# Fitting a helical minibinder to a surface of aromatic rings and mixed charges

The site on this luciferase domain-containing protein from Ignavibacteria posed an awkward chemical problem. Aromatic side chains on its loops lay among histidines, acids and bases, so a binder had to cover greasy surface while accommodating polar groups that are costly to strip of water. The starting design was a helical minibinder of 67 residues.

Target sequence: MEKNLVKLIQEKISDQLSLWDDVTIHSHRFGGIEFQLNGKEFGHIHNFGTMDILLGNKLREAIVTEGLAKPHHIFPQTGWISYYFESEADIKNALWLLRFSYLLNSLKQKTITIEQFESRIETLNVSSTIKQIVIRKGS

Starting binder sequence: QLDEEETERFMERNFPELFRVVQAYKRTGSPALRQQAIAIAVRAYNAGEGEGEAETIMLDYVEYVLQ

Modelled complex:
Amino acid sequence: MEKNLVKLIQEKISDQLSLWDDVTIHSHRFGGIEFQLNGKEFGHIHNFGTMDILLGNKLREAIVTEGLAKPHHIFPQTGWISYYFESEADIKNALWLLRFSYLLNSLKQKTITIEQFESRIETLNVSSTIKQIVIRKGS
Amino acid sequence: QLDEEETERFMERNFPELFRVVQAYKRTGSPALRQQAIAIAVRAYNAGEGEGEAETIMLDYVEYVLQ
């Protein structure tokens, strides 16, 4: 992917995430940008056009099976997933994945209640498989 | 935030077997060493249950070298 396109994608995603409560944007180790919720990373985008998110093994398995992302580009046997950008059209799906990760981390950090999490996760129209996993995590 | 030299010192101290394999890969480009590095990294990451700062630094470094 051309470097100019990756930079544009990184800028557009950063502009959106800067509006999210408690999110800060930082340089990622060895290049790229990362998104933090109260100082804890919940996703990053490399300068070579790949986004990585830590979901844990159960959610990684579900997300990959449903075709929403791929196993991590170097470490497929970890709880990390990878999303590959081919064009600006992919920003929508990347924002979906980042919102999913953000809500999971918000619940874990207790910046939102379980009721808020359940209401907000509904806007993502997750499958029944994913819902069962995340409701169990939240309960 | 560690720079590359600081990260390599960290890797040598905390993940010495992996560091030696990664450095050999850097010198040779060997596909076999690449796969060995990935296998060691994944085992170490999963043994630490996946969220330690040391393990995250290790994965970031190995990813950087192998990309």

All structures and binding changes described here were computed, and none was measured at the bench.

In the starting model, the binder's helix 3 lay against target I74, F75, Q77, T78 and W80. Helix 4 reached from target F75 past a group of histidines to R29 and F30, and helix 1 also touched F30. Each variant carried one or two swaps made in the running best.

## 1. L2W/V62F

Judged against the starting design, L2W/V62F conferred greatly diminished predicted binding. Binder L2, in the N-terminal loop, had only grazed target R29, while V62 on helix 4 had rested against target F75. With both side chains enlarged, the binder could not be placed reliably, so there were no new contacts to interpret and no way to divide the blame.

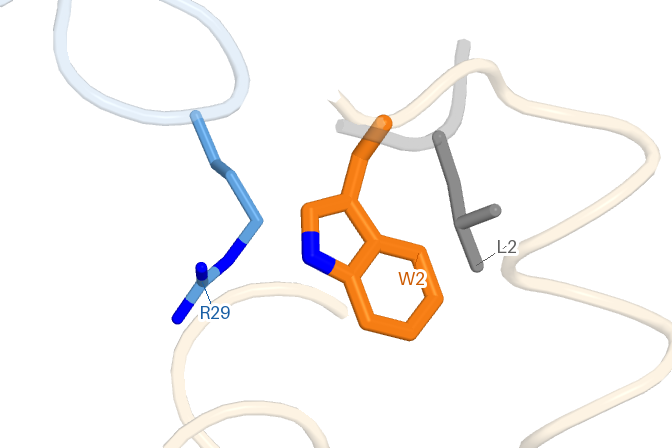
L2W beside target R29, with the old side chain in gray, the new one in orange and the target residue in blue. In every panel, a dashed line is a polar contact in that particular model; a bond that most other predictions lack is treated as absent in the text.

## 2. Y45I

For this binder, Y45I was predicted to help binding. The tyrosine on helix 3 had leaned on target T78 and W80 and hydrogen-bonded to the latter. Isoleucine gave up W80 and settled against F75 and T78, while binder A41 gained contact with target F75 and binder L59 with target W80. The smaller hydrophobe probably let its neighbors seat more closely. Y45I was carried forward.

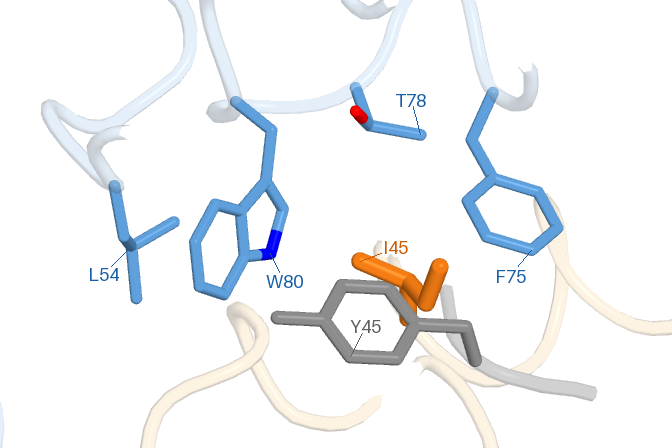
Y45I with target L54, F75, T78 and W80.

## 3. G50Y/V62M

In silico, G50Y/V62M sharply lowered the expected affinity. Binder G50, in the loop before helix 4, had skimmed target L54 and W80, and tyrosine found no lasting partner. Methionine at 62 touched target F75 as valine had. These contacts did not explain the drop, though either losing a flexible glycine or crowding position 62 was a plausible cause.

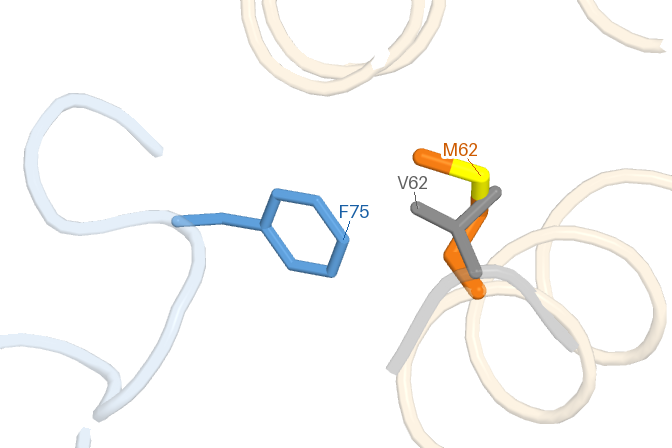
V62M beside target F75.

## 4. L59F

L59F, when placed in the running best, left modelled binding about where it was. The leucine on helix 4 already touched target F75 and W80. Phenylalanine kept both and reached H72 as well, but binder E63 lost contact with target I74. The gain and loss may have offset each other, and the running best kept its leucine.

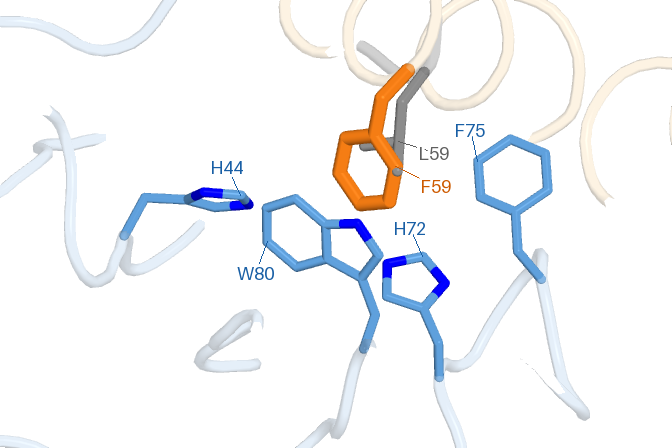
L59F among target H44, H72, F75 and W80.

## 5. E51V

Compared with the running best, E51V conferred much weaker predicted binding. This loop glutamate had formed a salt bridge with target K108 and a backbone hydrogen bond to target K40. Valine traded both for contact with target L54. On helix 3, binder I45 also came away from target F75 and T78, and N46 lost its bond to the backbone of target Q77. The glutamate therefore seemed to help hold the adjoining helix in position.

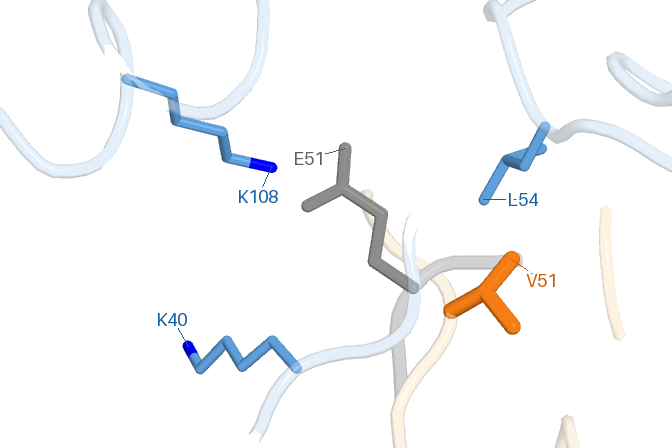
E51V with target K40, L54 and K108.

## 6. T56R

T56R helped this binder's predicted binding. Threonine on helix 4 had scarcely reached target R29 and E41. The longer arginine formed a salt bridge with E41 and lay against target W80, and binder E53 picked up a salt bridge with target R29. Arginine likely suited the spot because it could offer a charge to the acid and a broad surface to the indole. T56R joined Y45I in the running best.

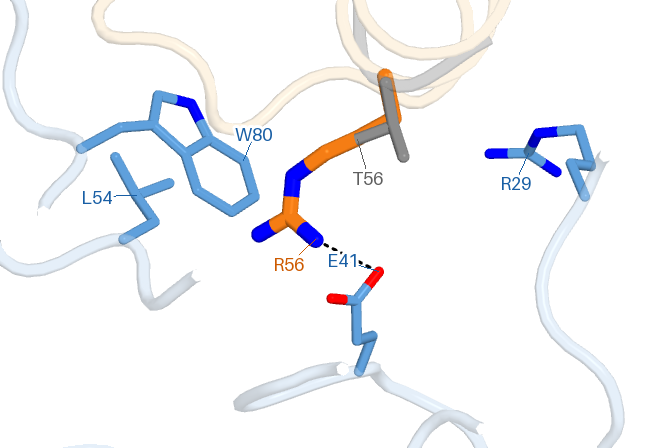
T56R with target R29, E41, L54 and W80.

## 7. A41W

The calculations indicated that A41W should lower affinity substantially. Alanine on helix 3 had sat against target F75, and tryptophan touched both F75 and T78. Binder I45 and E63, however, lost their contacts with F75, and N46 lost its bond to the backbone of target Q77. Although E63 gained contact with target H72, the bulky ring appeared to wedge its neighbors off the surface.

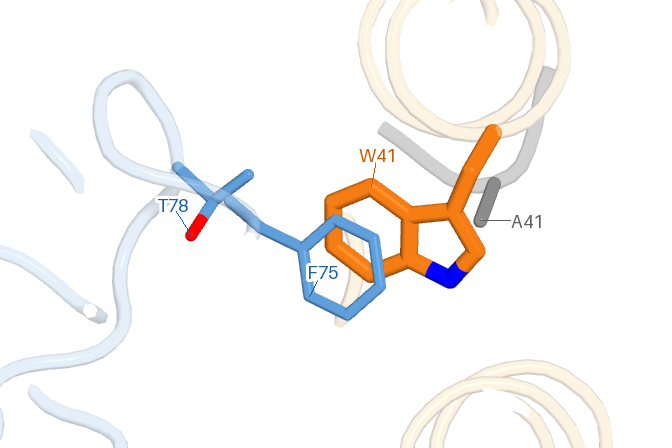
A41W against target F75 and T78.

## 8. A41K

Placed in the running best, A41K shifted predicted binding very unfavorably. Lysine still touched target F75, but binder E63 again exchanged F75 for target H72, and binder N46 lost a hydrogen bond it had acquired with target N57. Burying a charge may have added to the cost, but the simplest reading of both swaps at 41 was that there was little room beyond a methyl group.

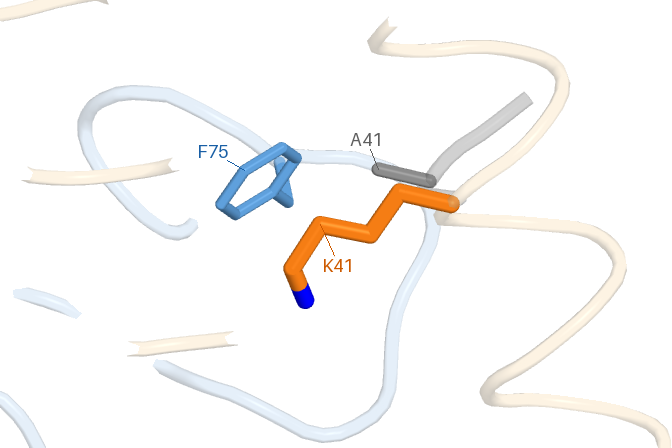
A41K against target F75.

## 9. I57K/D60K

Judged against the running best, I57K/D60K conferred greatly diminished binding in the model. On helix 4, D60 had touched target R29 and F30 and paired with the arginine's charge. Lysine turned instead to target H28, E34 and E41. Position 57, previously just brushing R29, now put a positive charge beside it.

Binder E53 also lost its bridge to R29, N46 its bond to target N57, and E63 its contact with target F75. New salt bridges from K60 to the target acids did not compensate, suggesting that this region was poorly suited to the added positive charge.

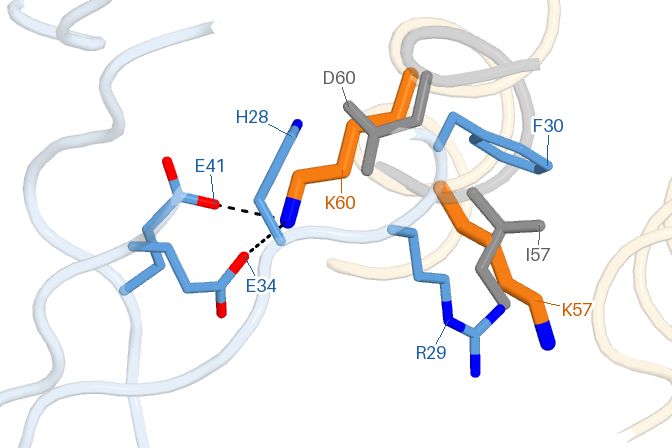
I57K/D60K with target H28, R29, F30, E34 and E41.

## 10. R56Y/D60S

For this binder, R56Y/D60S was predicted to hinder binding. Tyrosine at 56 stayed against target W80, and serine at 60 against target R29 and F30, but their respective salt bridges to target E41 and R29 were gone. Since the other contacts survived, lost charge pairing was the likely cause, though the share due to each swap was unresolved.

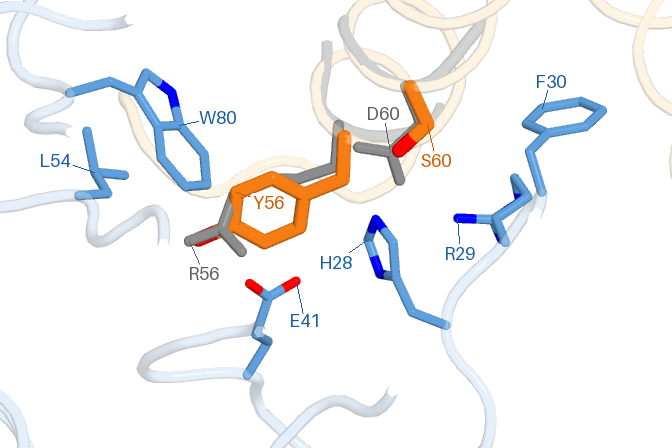
R56Y/D60S with target H28, R29, F30, E41, L54 and W80.

## 11. R56S

In silico, R56S lowered the expected affinity. Serine made a hydrogen bond to target R29 but surrendered both the salt bridge with target E41 and the contact with W80. With binder D60 left alone, this variant isolated the arginine's value. Like the original threonine, serine presumably lacked the reach and charge to serve those partners.

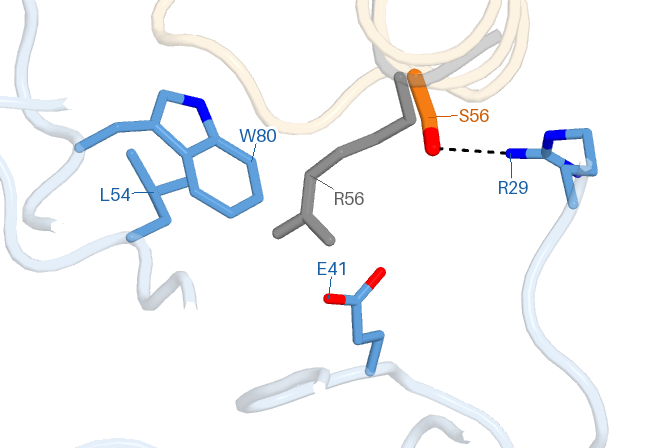
R56S with target R29, E41, L54 and W80.

## 12. D60E/L66V

D60E/L66V, introduced into the running best, left predicted binding essentially unchanged. Glutamate at 60 preserved the bridge to target R29, exchanged target F30 for H28, and approached the like charges of target E34 and E41. Farther along helix 4, valine met target I74 more fully than leucine had, while binder E63 lost its hydrogen bond to target H72. The changes may have balanced, and neither swap was kept.

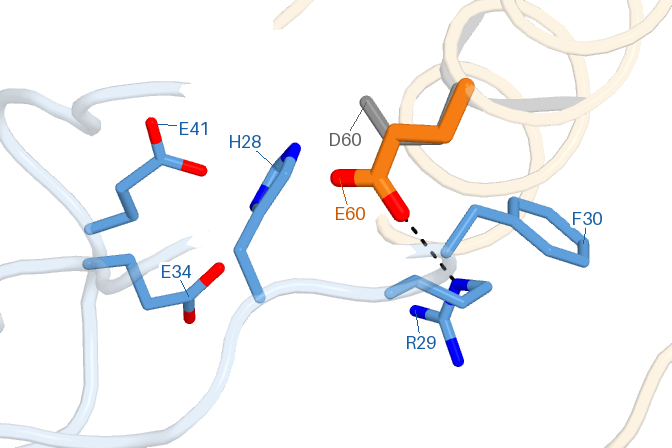
D60E with target H28, R29, F30, E34 and E41.

## 13. Y64M

Relative to the running best, Y64M conferred no appreciable change in computed binding. Methionine on helix 4 covered target F30 as tyrosine had, and binder D60 gained a hydrogen bond to target H28. Hydrophobic contact seemed sufficient here, with or without an aromatic ring. The tyrosine stayed.

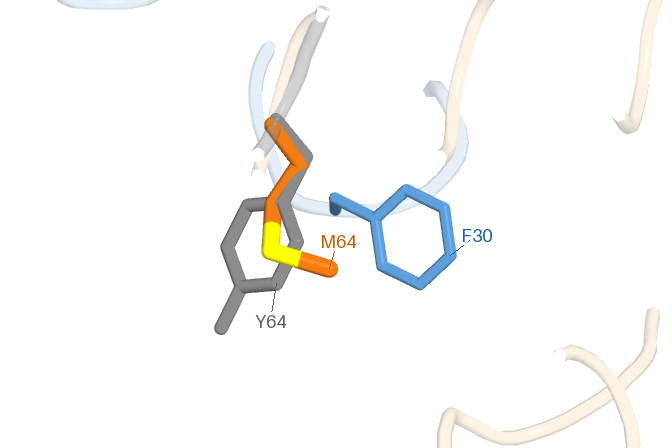
Y64M beside target F30.

## 14. Q1D

For this binder, Q1D was predicted to be binding-neutral. The N-terminal glutamine had hovered at the edge of target S27, H28 and R29. Aspartate made a salt bridge with R29, while binder N46 lost its bond to target N57. An ion pair at a mobile chain end may be worth little, and the swap was not retained.

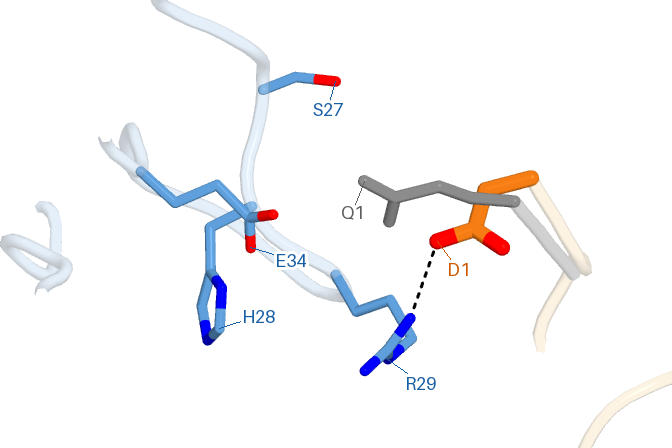
Q1D near target S27, H28, R29 and E34.

## 15. Y61L/E63L

Y61L/E63L was computed to lower affinity for the target. Both positions lay on helix 4, and leucine at 61 maintained the contact with target F30. E63 had hydrogen-bonded to target H46, H72 and H73, despite sitting near the like charge of D52. Its replacement touched target H46, H73 and I74 but made none of those bonds, although binder D60 gained one to target H28. Losing the histidine bonds was the likelier cause, but neither swap was tested alone.

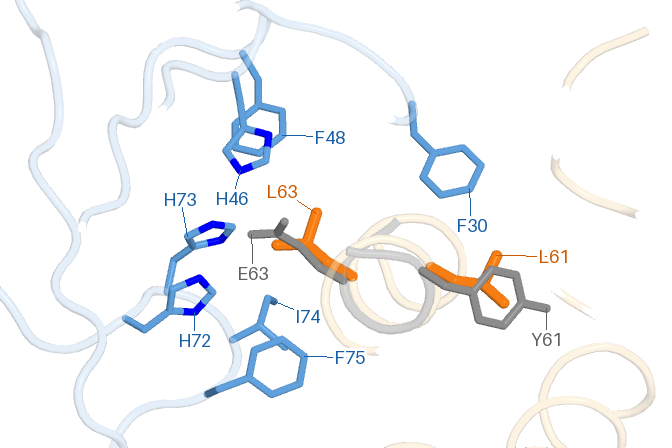
Y61L/E63L with target F30, H46, F48, H72, H73, I74 and F75.

## 16. V42T/L59F

V42T/L59F, when placed in the running best, favorably shifted predicted binding. On helix 3, valine had touched target F75 and T78, whereas threonine lay against the polar pair Q77 and T78. Phenylalanine at 59 again added target H72 to F75 and W80. Binder E63 moved its contact from F75 to H72, binder I38 left target I74, and binder D60 drew near target E34 and E41.

L59F alone had been neutral in an earlier background, and V42T was never isolated, so the gain could only be assigned to the pair. Perhaps threonine suited the polar edge while the ring filled out the aromatic center. Both were carried forward.

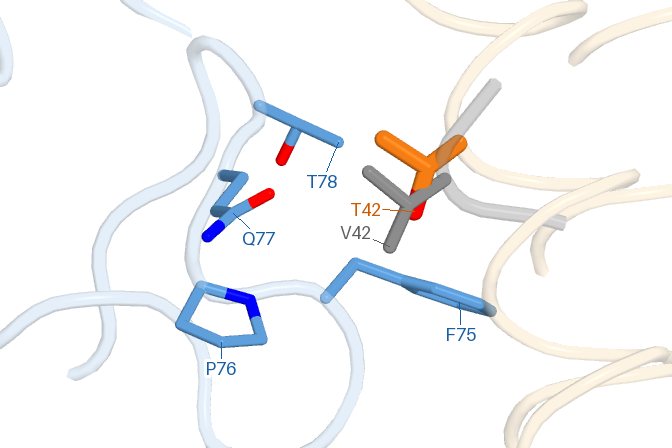
V42T with target F75, P76, Q77 and T78.

## 17. E53L

Judged against the new running best, E53L conferred no real change in predicted binding. The glutamate near the start of helix 4 had bridged to target R29, which leucine hardly reached. That bridge appeared dispensable, possibly because binder D60 already paired with the same arginine. The swap was not adopted.

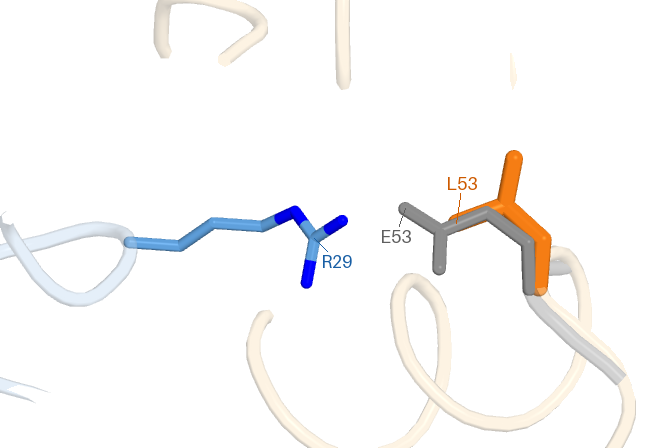
E53L near target R29.

## 18. N46L

N46L was binding-neutral in the model. Asparagine on helix 3 had hydrogen-bonded to target N57 and the backbone of Q77, while leucine made only glancing contact with those residues and T78. Bonds at an interface rim compete with water, which may explain why losing them cost so little. Asparagine remained in the running best.

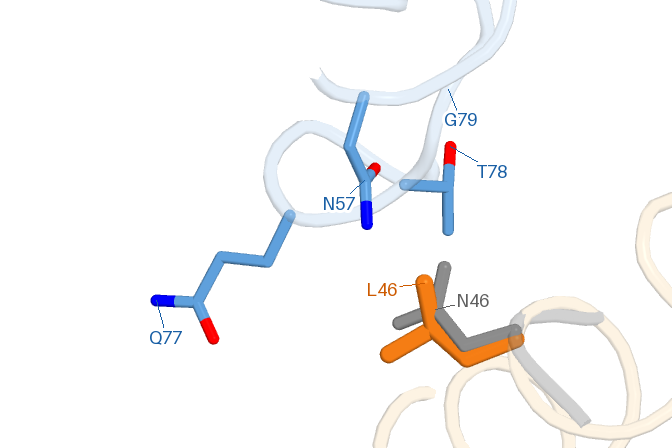
N46L with target N57, Q77, T78 and G79.

## 19. Q1E/E53D

In silico, Q1E/E53D did not appreciably alter the expected affinity. Binder Q1 by then hydrogen-bonded to target R29, and glutamate turned this into a salt bridge. The shorter aspartate at 53 lost its own bridge to R29 and had no consistent target partner. One peripheral ion pair had apparently replaced another, and neither swap was kept.

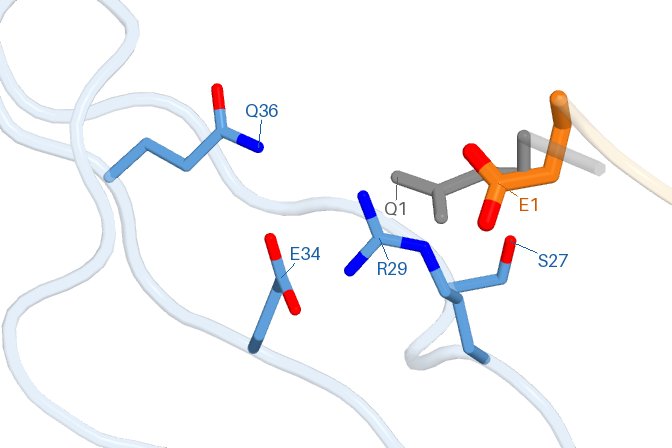
Q1E near target S27, R29, E34 and Q36.

## The final design and what the target favored

The best design overall was V42T/Y45I/T56R/L59F. Its predicted binding was far better than that of the start, and its interface was modelled with confidence.

Final binder sequence: QLDEEETERFMERNFPELFRVVQAYKRTGSPALRQQAIAIATRAINAGEGEGEAERIMFDYVEYVLQ

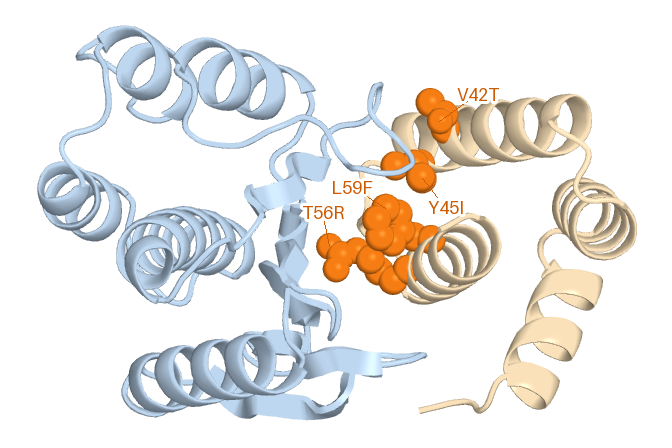
The whole final complex, with the target in pale blue, the binder in pale orange and the side chains of V42T/Y45I/T56R/L59F as orange spheres.

The predictions favored a closely fitted hydrophobic center over target F75 and W80. On the binder, that meant a small alanine at 41, isoleucine in preference to tyrosine at 45, and phenylalanine at 59 together with threonine at 42. Valine was the safer choice at 62, although larger residues were tried there only alongside other swaps. Over target F30, binder position 64 accepted either tyrosine or methionine.

Around that center, the models preferred specific polar partners: binder E51 for target K108, binder R56 for target E41 and W80, and, on the evidence of paired swaps, an acid at 60 for target R29 and glutamate at 63 for the target histidines. Polar contacts from binder positions 1, 46 and 53 seemed to matter little. The predictions argued against bulk at 41, lysines together at 57 and 60, and giving up the well-placed charges at 51, 56 or, less certainly, 63 for neutral side chains.